Antibody side chains at the surface of Lectin A

The target was Lectin A from Photorhabdus laumondii subsp. laumondii.

Target sequence: MSDWSGSVPANAENGKSTGLILKQGDTISVVAHGWVKYGRDNVEWAAPDGPVPNNPQPSSIATLVAKIANKKFAIGNGVLHKTVPVDGELILLFNDVPGTFGDNSGEFQVEVIIESRYSPLK

Starting antibody Fv, each chain numbered sequentially: VH: EVQLVQSGAEVKKPGSSVKVSCKASGYTFSDSIISWVRQAPGQGLEWMGEIIPVYGTTYYAQKFQGRVTITADESTSTAYMELSSLRSEDTAVYYCARIIYPKRAFDYWGQGTLVTVSS VL: NFMLTQPHSVSESPGKTVTISCTRSSGSIDDRSVQWYQQRPGSAPTTVIYRDSIRLSGVPDRFSGSIDSSSNSASLTISGLKTEDEADYYCQSYDSDSYVYVFGGGTKLTVL

Predicted structure:
């Protein structure tokens, strides 16, 4: 059913390579679930949508994102029928502050579906 | 390179107000929390409050509630701290600092702004 | 909420090792991470230790941080002391119950 499924570790500073090579104009859908720890404090849990508890938060920090050609795109708990904006391998990342991944633990479970491939007439 | 650059030193009279600026560069300002910390001469660090610029949400230490106003301008990547009804004990160096969110630690500090309150 | 208590001053000779303590007044030191900041005379603070024991980029590995649950304290240890280490040192935690940043009172390190 999915074109890729797997886990995205919270401590992987370079993210998880999916092996899916995307082209601008492709359409994908992603769903994610699970809990990660972004520190040892008993309140430092995150869902793919971000940290818990529910204080107002900056935009994409400590959320699940897609990285394609070193550009980041919001994923959170999921995206539906998202048009791929640039060419590159799909990398999935817990978007924490650089240099702070060392005390993170756990992983998200993520599924990716390629809904359509851009196909220029040639 | 992350930098926080603050406005220059100020001399103020009791009862007046001061507004200190903190211009951020080298990162996406909307992803940040900016906090303000002061240090009176010969004293330690004292947290005053913070802002989440993308929402305009502020939190203030109880000691400063009602006298401090923290704001941000995303278009210039600048945070501001205004302290009103100044007294001599408000003489201090005022620092802005970036919060490592969600981990609630400071990673980069401004150079500090000396505010002297004297008659 | 809680307080963090530091010694007012410590001193030690160049090349030696010093430890600066940070003791939490109520609740467990294990409940909140501890950061350490260095402030040289006339300068802004800089972050040395993040999350108990993680050095920020550019911080020499002779700086280390630790937690001691039995004494309810955190420690900053500086080995191979250099004269440039002479500074004030502050510990800090975040109190998520009160939404406040708690600083220790600071420790003046003198390198004799």
């Amino acid at each position: 059913m999915s074109d890729w499924s797997g886990s995205v570790p919270a401590n992987a500073e370079n993210g998880k390579s999916t092996g899916l090579i995307l082209k601008q104009g492709d359409t994908i859908s992603v769903v994610a679930h699970g809990w990660v720890k972004y520190g040892r404090d008993n309140v430092e849990w995150a869902a793919p949508d971000g940290p818990v508890p529910n204080n107002p938060q900056p935009s994409s920090i400590a959320t699940l994102v897609a990285k394609i050609a070193n550009k980041k795109f919001a994923i959170g708990n999921g995206v539906l029928h998202k048009t791929v904006p640039v060419d590159g391998e799909l990398i999935l990342l817990f978007n924490d502050v650089p240099g702070t991944f060392g005390d993170n633990s756990g992983e998200f479970q993520v599924e990716v579906i390629i809904e359509s491939r851009y196909s220029p007439l040639k | 390179e992350v930098q926080l650059v603050q406005s220059g030193a100020e001399v103020k009279k009791p009862g007046s107000s001061v507004k200190v600026s903190c211009k951020a560069s080298g990162y996406t300002f909307s992803d940040s929390i900016i906090s303000w910390v002061r240090q009176a001469p010969g004293q330690g660090l004292e947290w005053m409050g913070e802002i989440i610029p993308v929402y305009g949400t502020t939190y203030y230490a109880q000691k400063f509630q009602g006298r401090v106003t923290i704001t941000a301008d995303e278009s210039t990547s600048t945070a501001y701290m205004e302290l009103s009804s100044l007294r001599s004990e408000d003489t201090a160096v005022y620092y802005c600092a970036r919060i490592i969110y969600p981990k609630r630690a400071f990673d980069y500090w401004g150079q500090g702004t000396l505010v002297t309150v004297s008659s | 909420n809680f307080m963090l208590t530091q010694p007012h001053s410590v001193s030690e000779s160049p090349g030696k090792t010093v430890t600066i303590s940070c003791t939490r007044s109520s609740g467990s030191i294990d409940d909140r991470s501890v950061q350490w900041y260095q402030q040289r005379p006339g300068s802004a603070p800089t972050t040395v230790i993040y999350r108990d024991s993680i050095r920020l980029s550019g911080v020499p590995d002779r700086f280390s941080g630790s937690i001691d649950s039995s004494s309810n304290s955190a420690s900053l240890t500086i080995s191979g002391l250099k004269t440039e280490d002479e500074a004030d040192y502050y510990c800090q935690s975040y109190d998520s119950d009160s939404y406040v940043y708690v600083f220790g009172g600071g420790t003046k390190l003198t390198v004799l």

Nothing was measured at the bench: all structures and effects on binding were computed predictions.

1. The first variant carried light-chain Y99S, in CDR-L3, where the tyrosine had no stable contact with the target. Predicted binding was about the same. The serine found no partner either, suggesting that the ring had contributed little. The starting design remained the template, the best design so far and the base for the next swap.

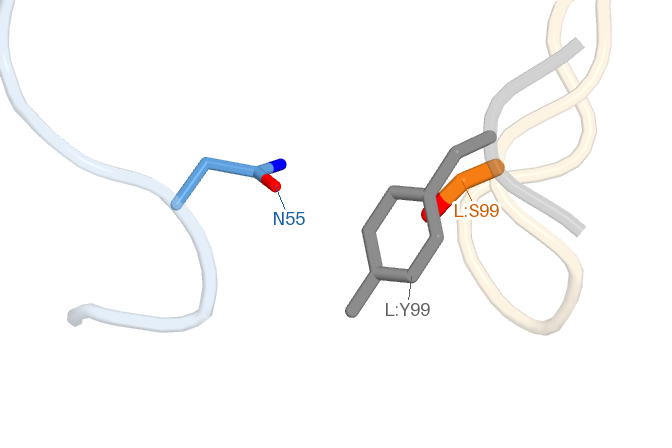
Light-chain Y99S with target N55, showing the old side chain in gray, the new one in orange and the target in blue. Only one of the repeated predictions is pictured each time, with dashes for its possible hydrogen bonds; the text follows the consensus of the predictions, so the two can differ.

2. Light-chain D30G removed a CDR-L1 side chain from a residue whose backbone hydrogen-bonded to target R40. This variant was expected to be a weaker binder and was dropped. It could not be placed reliably on the target, so contacts offered no explanation.

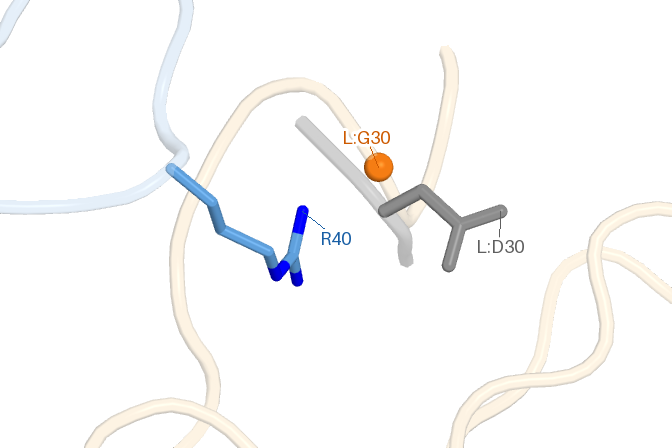
Light-chain D30G with target R40.

3. Light-chain R32K changed a CDR-L1 arginine that hydrogen-bonded to target N42 and, through its backbone, to target R40. Predicted binding hardly moved, and the template stayed. In place of those bonds, the lysine formed a salt bridge with target D41, plausibly an even trade.

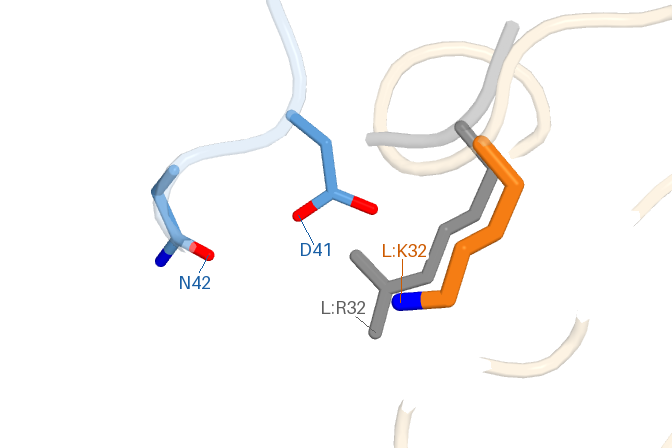
Light-chain R32K with target D41 and N42.

4. Light-chain R32K was next combined with light-chain Y99T and V100T. Of the old residues, only the arginine had engaged the target, at R40 and N42. The variant was expected to bind about as well as the template and was not kept. Here the lysine preserved the arginine's bonds and lay against target D41, while neither threonine made a lasting contact, which may explain the small effect.

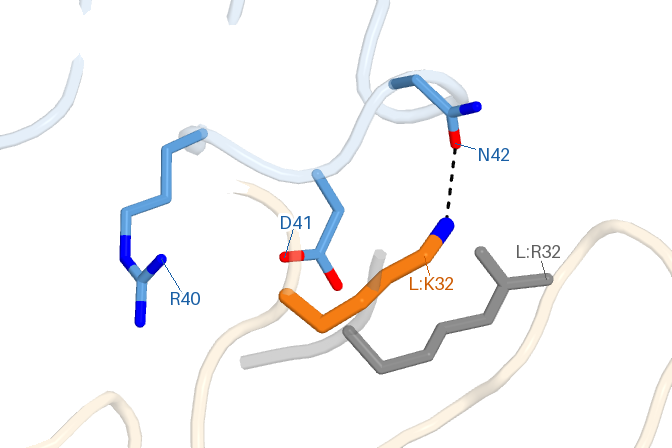
Light-chain R32K with target R40, D41 and N42.

5. Heavy-chain I52Y replaced a CDR-H2 isoleucine resting against target P56 and P58. Predicted binding was essentially unchanged, as was the template. The tyrosine still met target P58 but exchanged P56 for packing and a hydrogen bond at N55. Either side chain seemed able to cover this proline-rich loop.

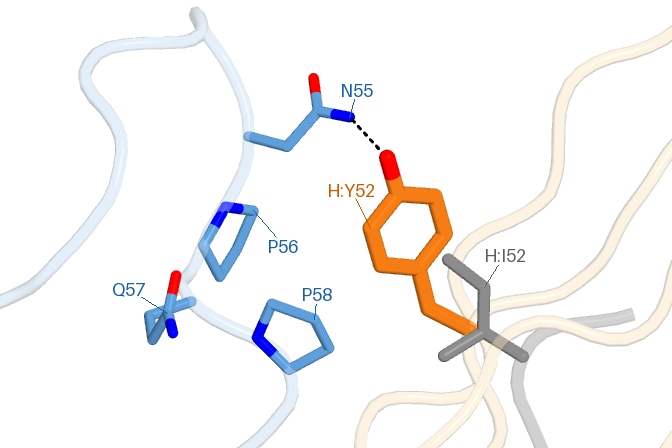
Heavy-chain I52Y with target N55 through P58.

6. Heavy-chain I33A came with light-chain D30G, R32K and V100T. The isoleucine and valine had no regular partners; the aspartate and arginine used their backbones to bond to target R40, and the arginine also reached target N42. Predicted binding was stronger, and this variant became the template. The antibody shifted: light-chain G30 kept the backbone bond, light-chain K32 paired with target D41, and heavy-chain P102 moved from target P51 and A62 to Q57 and I61. The alanine grazed target P58, and the threonine stayed free. The new seating may have helped, but no single swap could be credited.

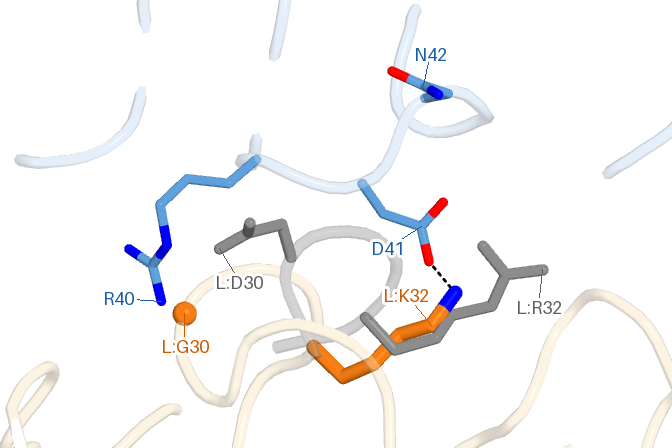
Light-chain R32K and D30G with target R40, D41 and N42.

7. This variant combined heavy-chain K103N and R104Y with light-chain D31E and K32Y. In CDR-H3, the lysine had touched target Y38 and formed salt bridges with E44 and D103, while the arginine bonded to the backbone of target P56. Both light-chain residues had engaged target D41. Predicted binding was much weaker, and the swaps were discarded. No dependable pose emerged; removing positive charges from an interface rich in target acids was one possible cause.

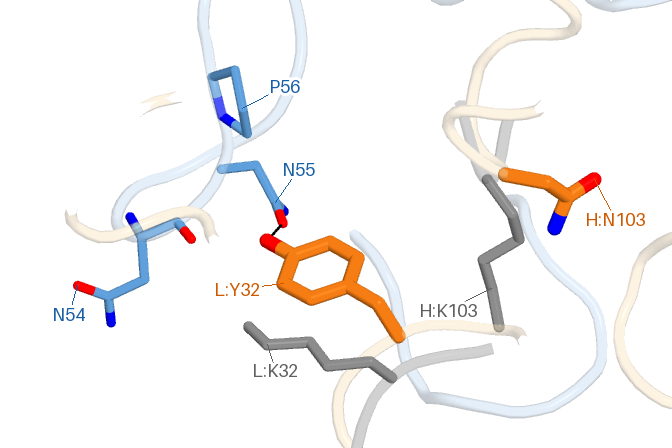
Light-chain K32Y and heavy-chain K103N with target N54, N55 and P56, the old binder overlaid on the new pose.

8. Heavy-chain A105I enlarged a CDR-H3 alanine that had no consistent contact. The result was expected to be a much stronger binder and became the template. The isoleucine packed against target V97, and nearby heavy-chain K103 now engaged target D96, T100 and N104 as well as Y38 and D103. The branched hydrocarbon probably reached a nonpolar surface that alanine could not, and may have helped seat the loop.

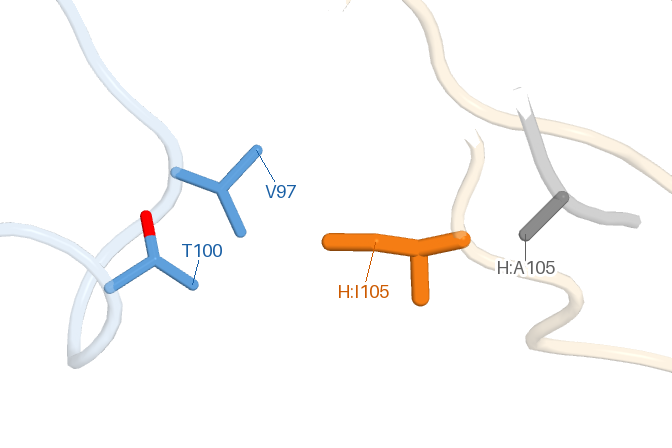
Heavy-chain A105I with target V97 and T100.

9. Heavy-chain Y55W, I100A and Y101I were joined by light-chain R51F. The tyrosines had covered target P56 through P58, the isoleucine had brushed target I61 and V97, and the arginine had formed salt bridges with target E44 and D103. Much weaker predicted binding left the template in place. In a shifted pose, the tryptophan met target N54 and P56, the new CDR-H3 residues made only glancing contact, and the phenylalanine lay on target T100 and D103. An uncharged ring cannot replace salt bridges, which probably contributed.

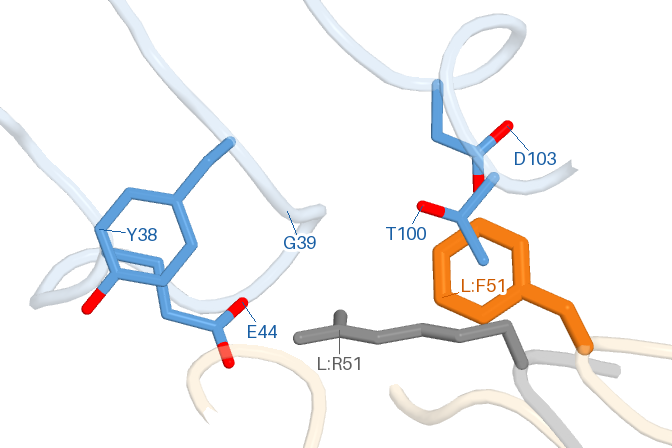
Light-chain R51F with target Y38, G39, E44, T100 and D103.

10. Light-chain G30D restored aspartate where the glycine backbone bonded to target R40. Predicted binding stayed level, and the template kept glycine. The bond persisted, consistent with a contact that needed no particular side chain.

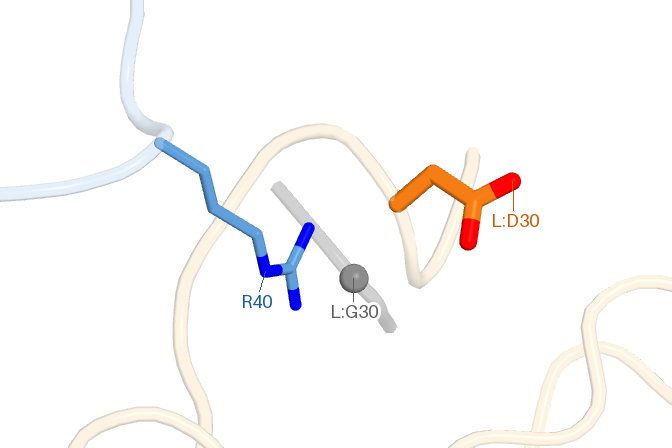
Light-chain G30D with target R40.

11. Heavy-chain D31L and K103R came with light-chain Y94N. The aspartate had rested on target S59, and the tyrosine had skimmed target D41. The lysine had formed salt bridges with target D96 and D103 and hydrogen bonds with Y38, T100 and N104. This variant was expected to be a far weaker binder and was set aside. Its placement was uncertain. Arginine's broad tip may have fitted the lysine's site poorly, though the other swaps could also have mattered.

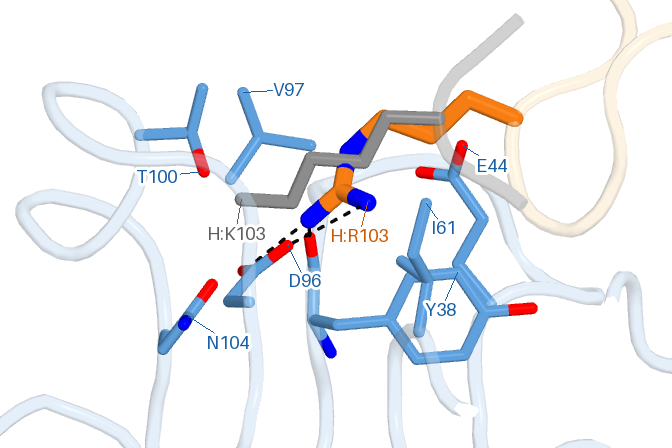
Heavy-chain K103R with target residues including Y38, D96, T100 and N104.

12. Heavy-chain K103R was then combined with heavy-chain S30R and light-chain I54Q and D97N. The lysine had held the same polar network, the serine had grazed target P58, the isoleucine had covered target G99 and T100, and the aspartate had no partner. Predicted binding was far weaker, so the template stood. Heavy-chain R103 kept the salt bridge to target D96 but lacked that to D103, and the glutamine made only faint contact. The other swaps changed little locally. Keeping the charge was apparently not enough, although lost light-chain packing might also have been responsible.

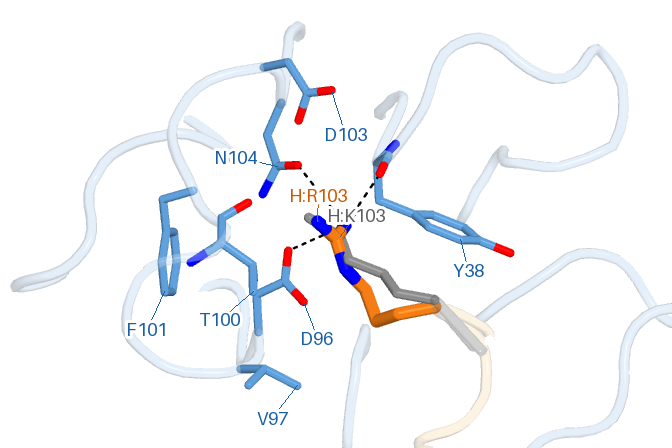
Heavy-chain K103R with target residues including D96, T100, D103 and N104.

13. Heavy-chain A33I accompanied light-chain K32R and S53D. Only the lysine had held a steady contact, its salt bridge to target D41. The variant was dropped as a much weaker predicted binder. The arginine kept that bridge and the other new residues stayed unengaged, so their direct contacts did not explain the loss. Elsewhere, heavy-chain Y55 moved its packing from target Q57 and P58 to P56.

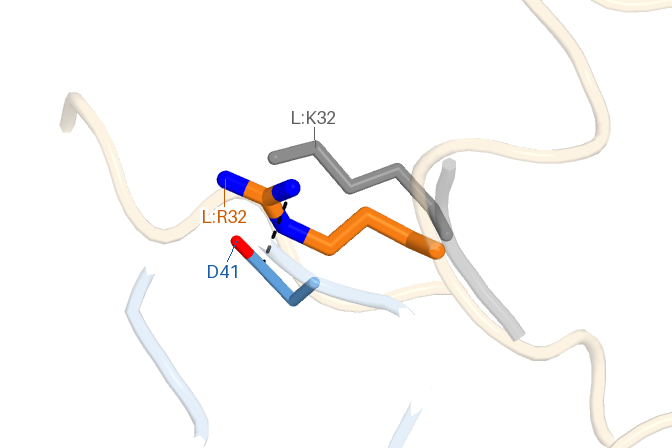
Light-chain K32R with target D41.

14. Heavy-chain S32L replaced a CDR-H1 serine in light contact with target P58. Predicted binding was weaker, and serine stayed. The leucine only brushed target P58 and I61, while heavy-chain D31, P102 and K103 lost some packing and other residues gained some. The cost may have been indirect.

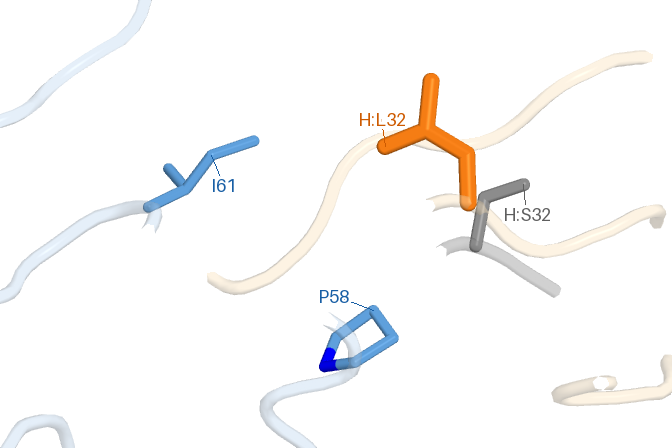
Heavy-chain S32L with target P58 and I61.

15. Heavy-chain D31R and S32F were combined with light-chain S96H. The old heavy-chain residues had rested on target S59 and grazed P58, respectively, while the CDR-L3 serine hydrogen-bonded to target D41. Predicted binding was slightly stronger, making this the template. The arginine lay along target P58 and S59 and bonded to the P58 backbone. The histidine kept the serine's bond and added packing against target D41 and V43, whereas the phenylalanine had no lasting contact. Longer side chains that both bond and pack may have supplied the small gain.

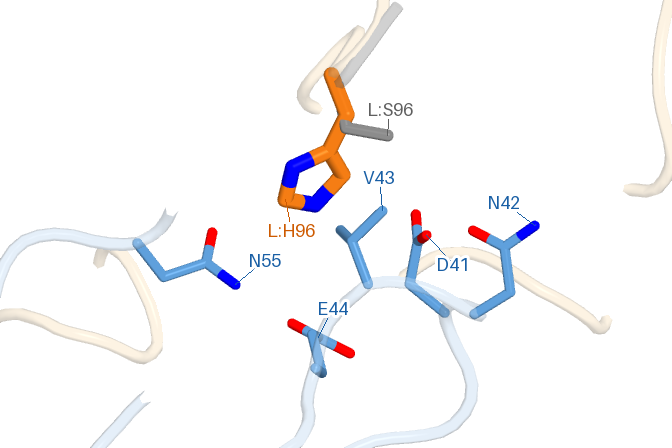
Light-chain S96H with target D41 through E44 and N55.

16. Heavy-chain Y55L and K103D came with light-chain D31S and I54Q. In that order, the old residues had engaged target Q57 and P58, the acidic site around D96 and D103, the D41 backbone, and G99 and T100. This variant was expected to be a much weaker binder and was discarded. It adopted a different pose, with the leucine on target V43 and V52 and the other new residues disengaged. Repulsion between the new aspartate and the target's acids was a likely contributor.

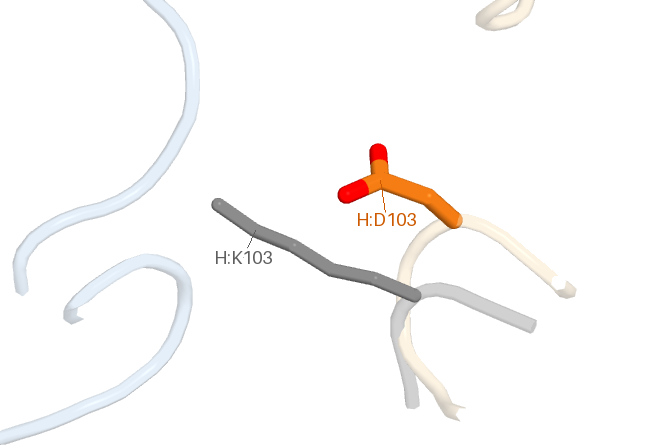
Heavy-chain K103D, the old binder overlaid on the new pose, with no target residue near enough to draw.

17. Heavy-chain R31D reverted only the arginine that touched target P58 and S59. Predicted binding was weaker, so arginine was retained. The aspartate touched just S59. This single swap supported a real contribution from arginine in the model, probably because it could donate a hydrogen bond to the target P58 carbonyl, as a carboxylate could not.

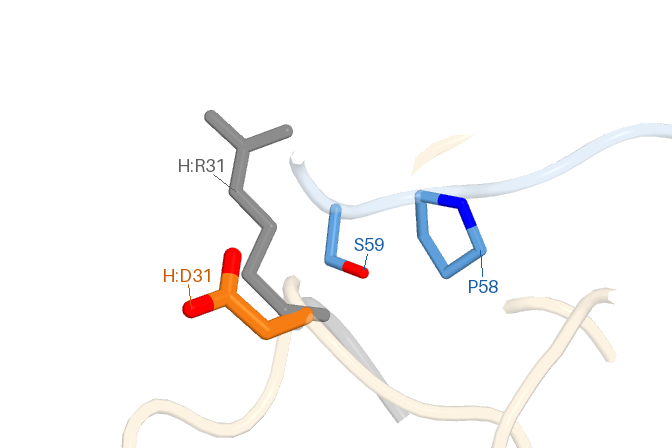
Heavy-chain R31D with target P58 and S59.

18. Heavy-chain Y101I was grouped with light-chain G30Q and D52W. The tyrosine had covered target P56 and P58, while the glycine backbone and the aspartate's charge held target R40. Weaker predicted binding kept the template unchanged. The isoleucine reached only target P58, the glutamine preserved the backbone bond, and the tryptophan lay against target R40 and D103. Its packing may not have repaid the lost salt bridge and proline contact.

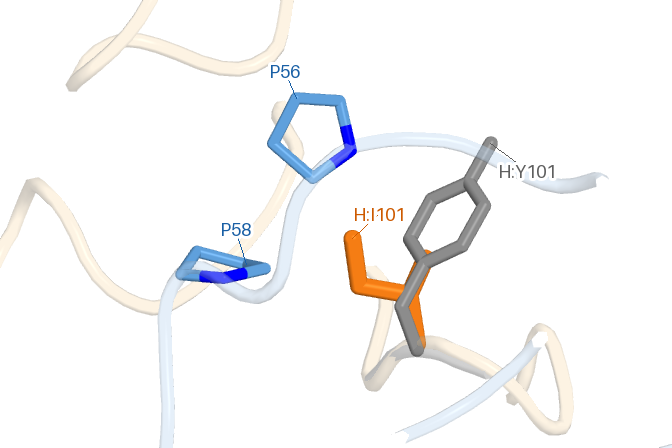
Heavy-chain Y101I with target P56 and P58.

19. Heavy-chain P102Y and I105A came with light-chain K32R and H96S. The proline had nestled among target Y38, P51, I61 and A62, and the isoleucine against V97. The light-chain pair had engaged target R40, D41 and V43. Predicted binding was far weaker, and the swaps were not kept. With no trustworthy pose, the cause remained uncertain, but undoing the favorable heavy-chain A105I and crowding the proline's site were both plausible.

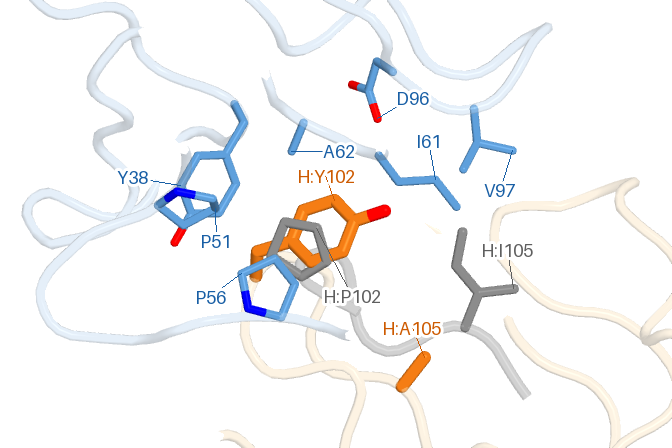
Heavy-chain P102Y and I105A with target residues including Y38, P51, I61, A62 and V97.

The best design overall was variant 15, expected to be a much stronger binder than the start, with a confidently modelled interface. It carried heavy-chain D31R, S32F, I33A and A105I, and light-chain D30G, R32K, S96H and V100T.

Final sequence: VH: EVQLVQSGAEVKKPGSSVKVSCKASGYTFSRFAISWVRQAPGQGLEWMGEIIPVYGTTYYAQKFQGRVTITADESTSTAYMELSSLRSEDTAVYYCARIIYPKRIFDYWGQGTLVTVSS VL: NFMLTQPHSVSESPGKTVTISCTRSSGSIGDKSVQWYQQRPGSAPTTVIYRDSIRLSGVPDRFSGSIDSSSNSASLTISGLKTEDEADYYCQSYDHDSYTYVFGGGTKLTVL

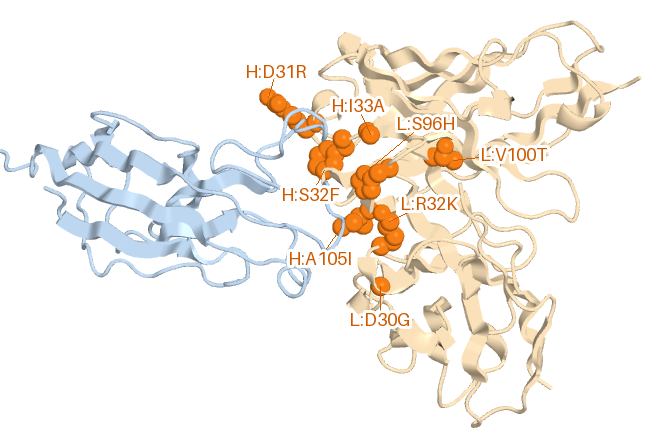
The final complex, with the target pale blue, the binder pale orange and side chains that differ from the start as orange spheres.

The predictions favored a CDR-H3 that combined charge with close nonpolar fit: heavy-chain K103 between target D96 and D103, compact heavy-chain P102 against target Y38 and I61, and heavy-chain I105 beside target V97. That isoleucine gave the clearest single-swap gain. Along target P56 through S59, they favored heavy-chain R31 for its reach and hydrogen bonding, with the rings of heavy-chain Y55 and Y101 against the prolines. Heavy-chain position 52 accepted isoleucine or tyrosine.

The favored light chain matched charges, setting its K32 against target D41, its R51 against target E44 and D103, and its D52 against target R40. It added packing through light-chain I54 and H96, while light-chain position 30 contributed through its backbone.

The predictions argued against leucine at heavy-chain position 32 and aspartate at heavy-chain position 31. They also disfavored replacing heavy-chain K103, even with arginine, enlarging heavy-chain P102, or trading light-chain salt bridges for aromatic rings, though those warnings rested on variants with several swaps at once.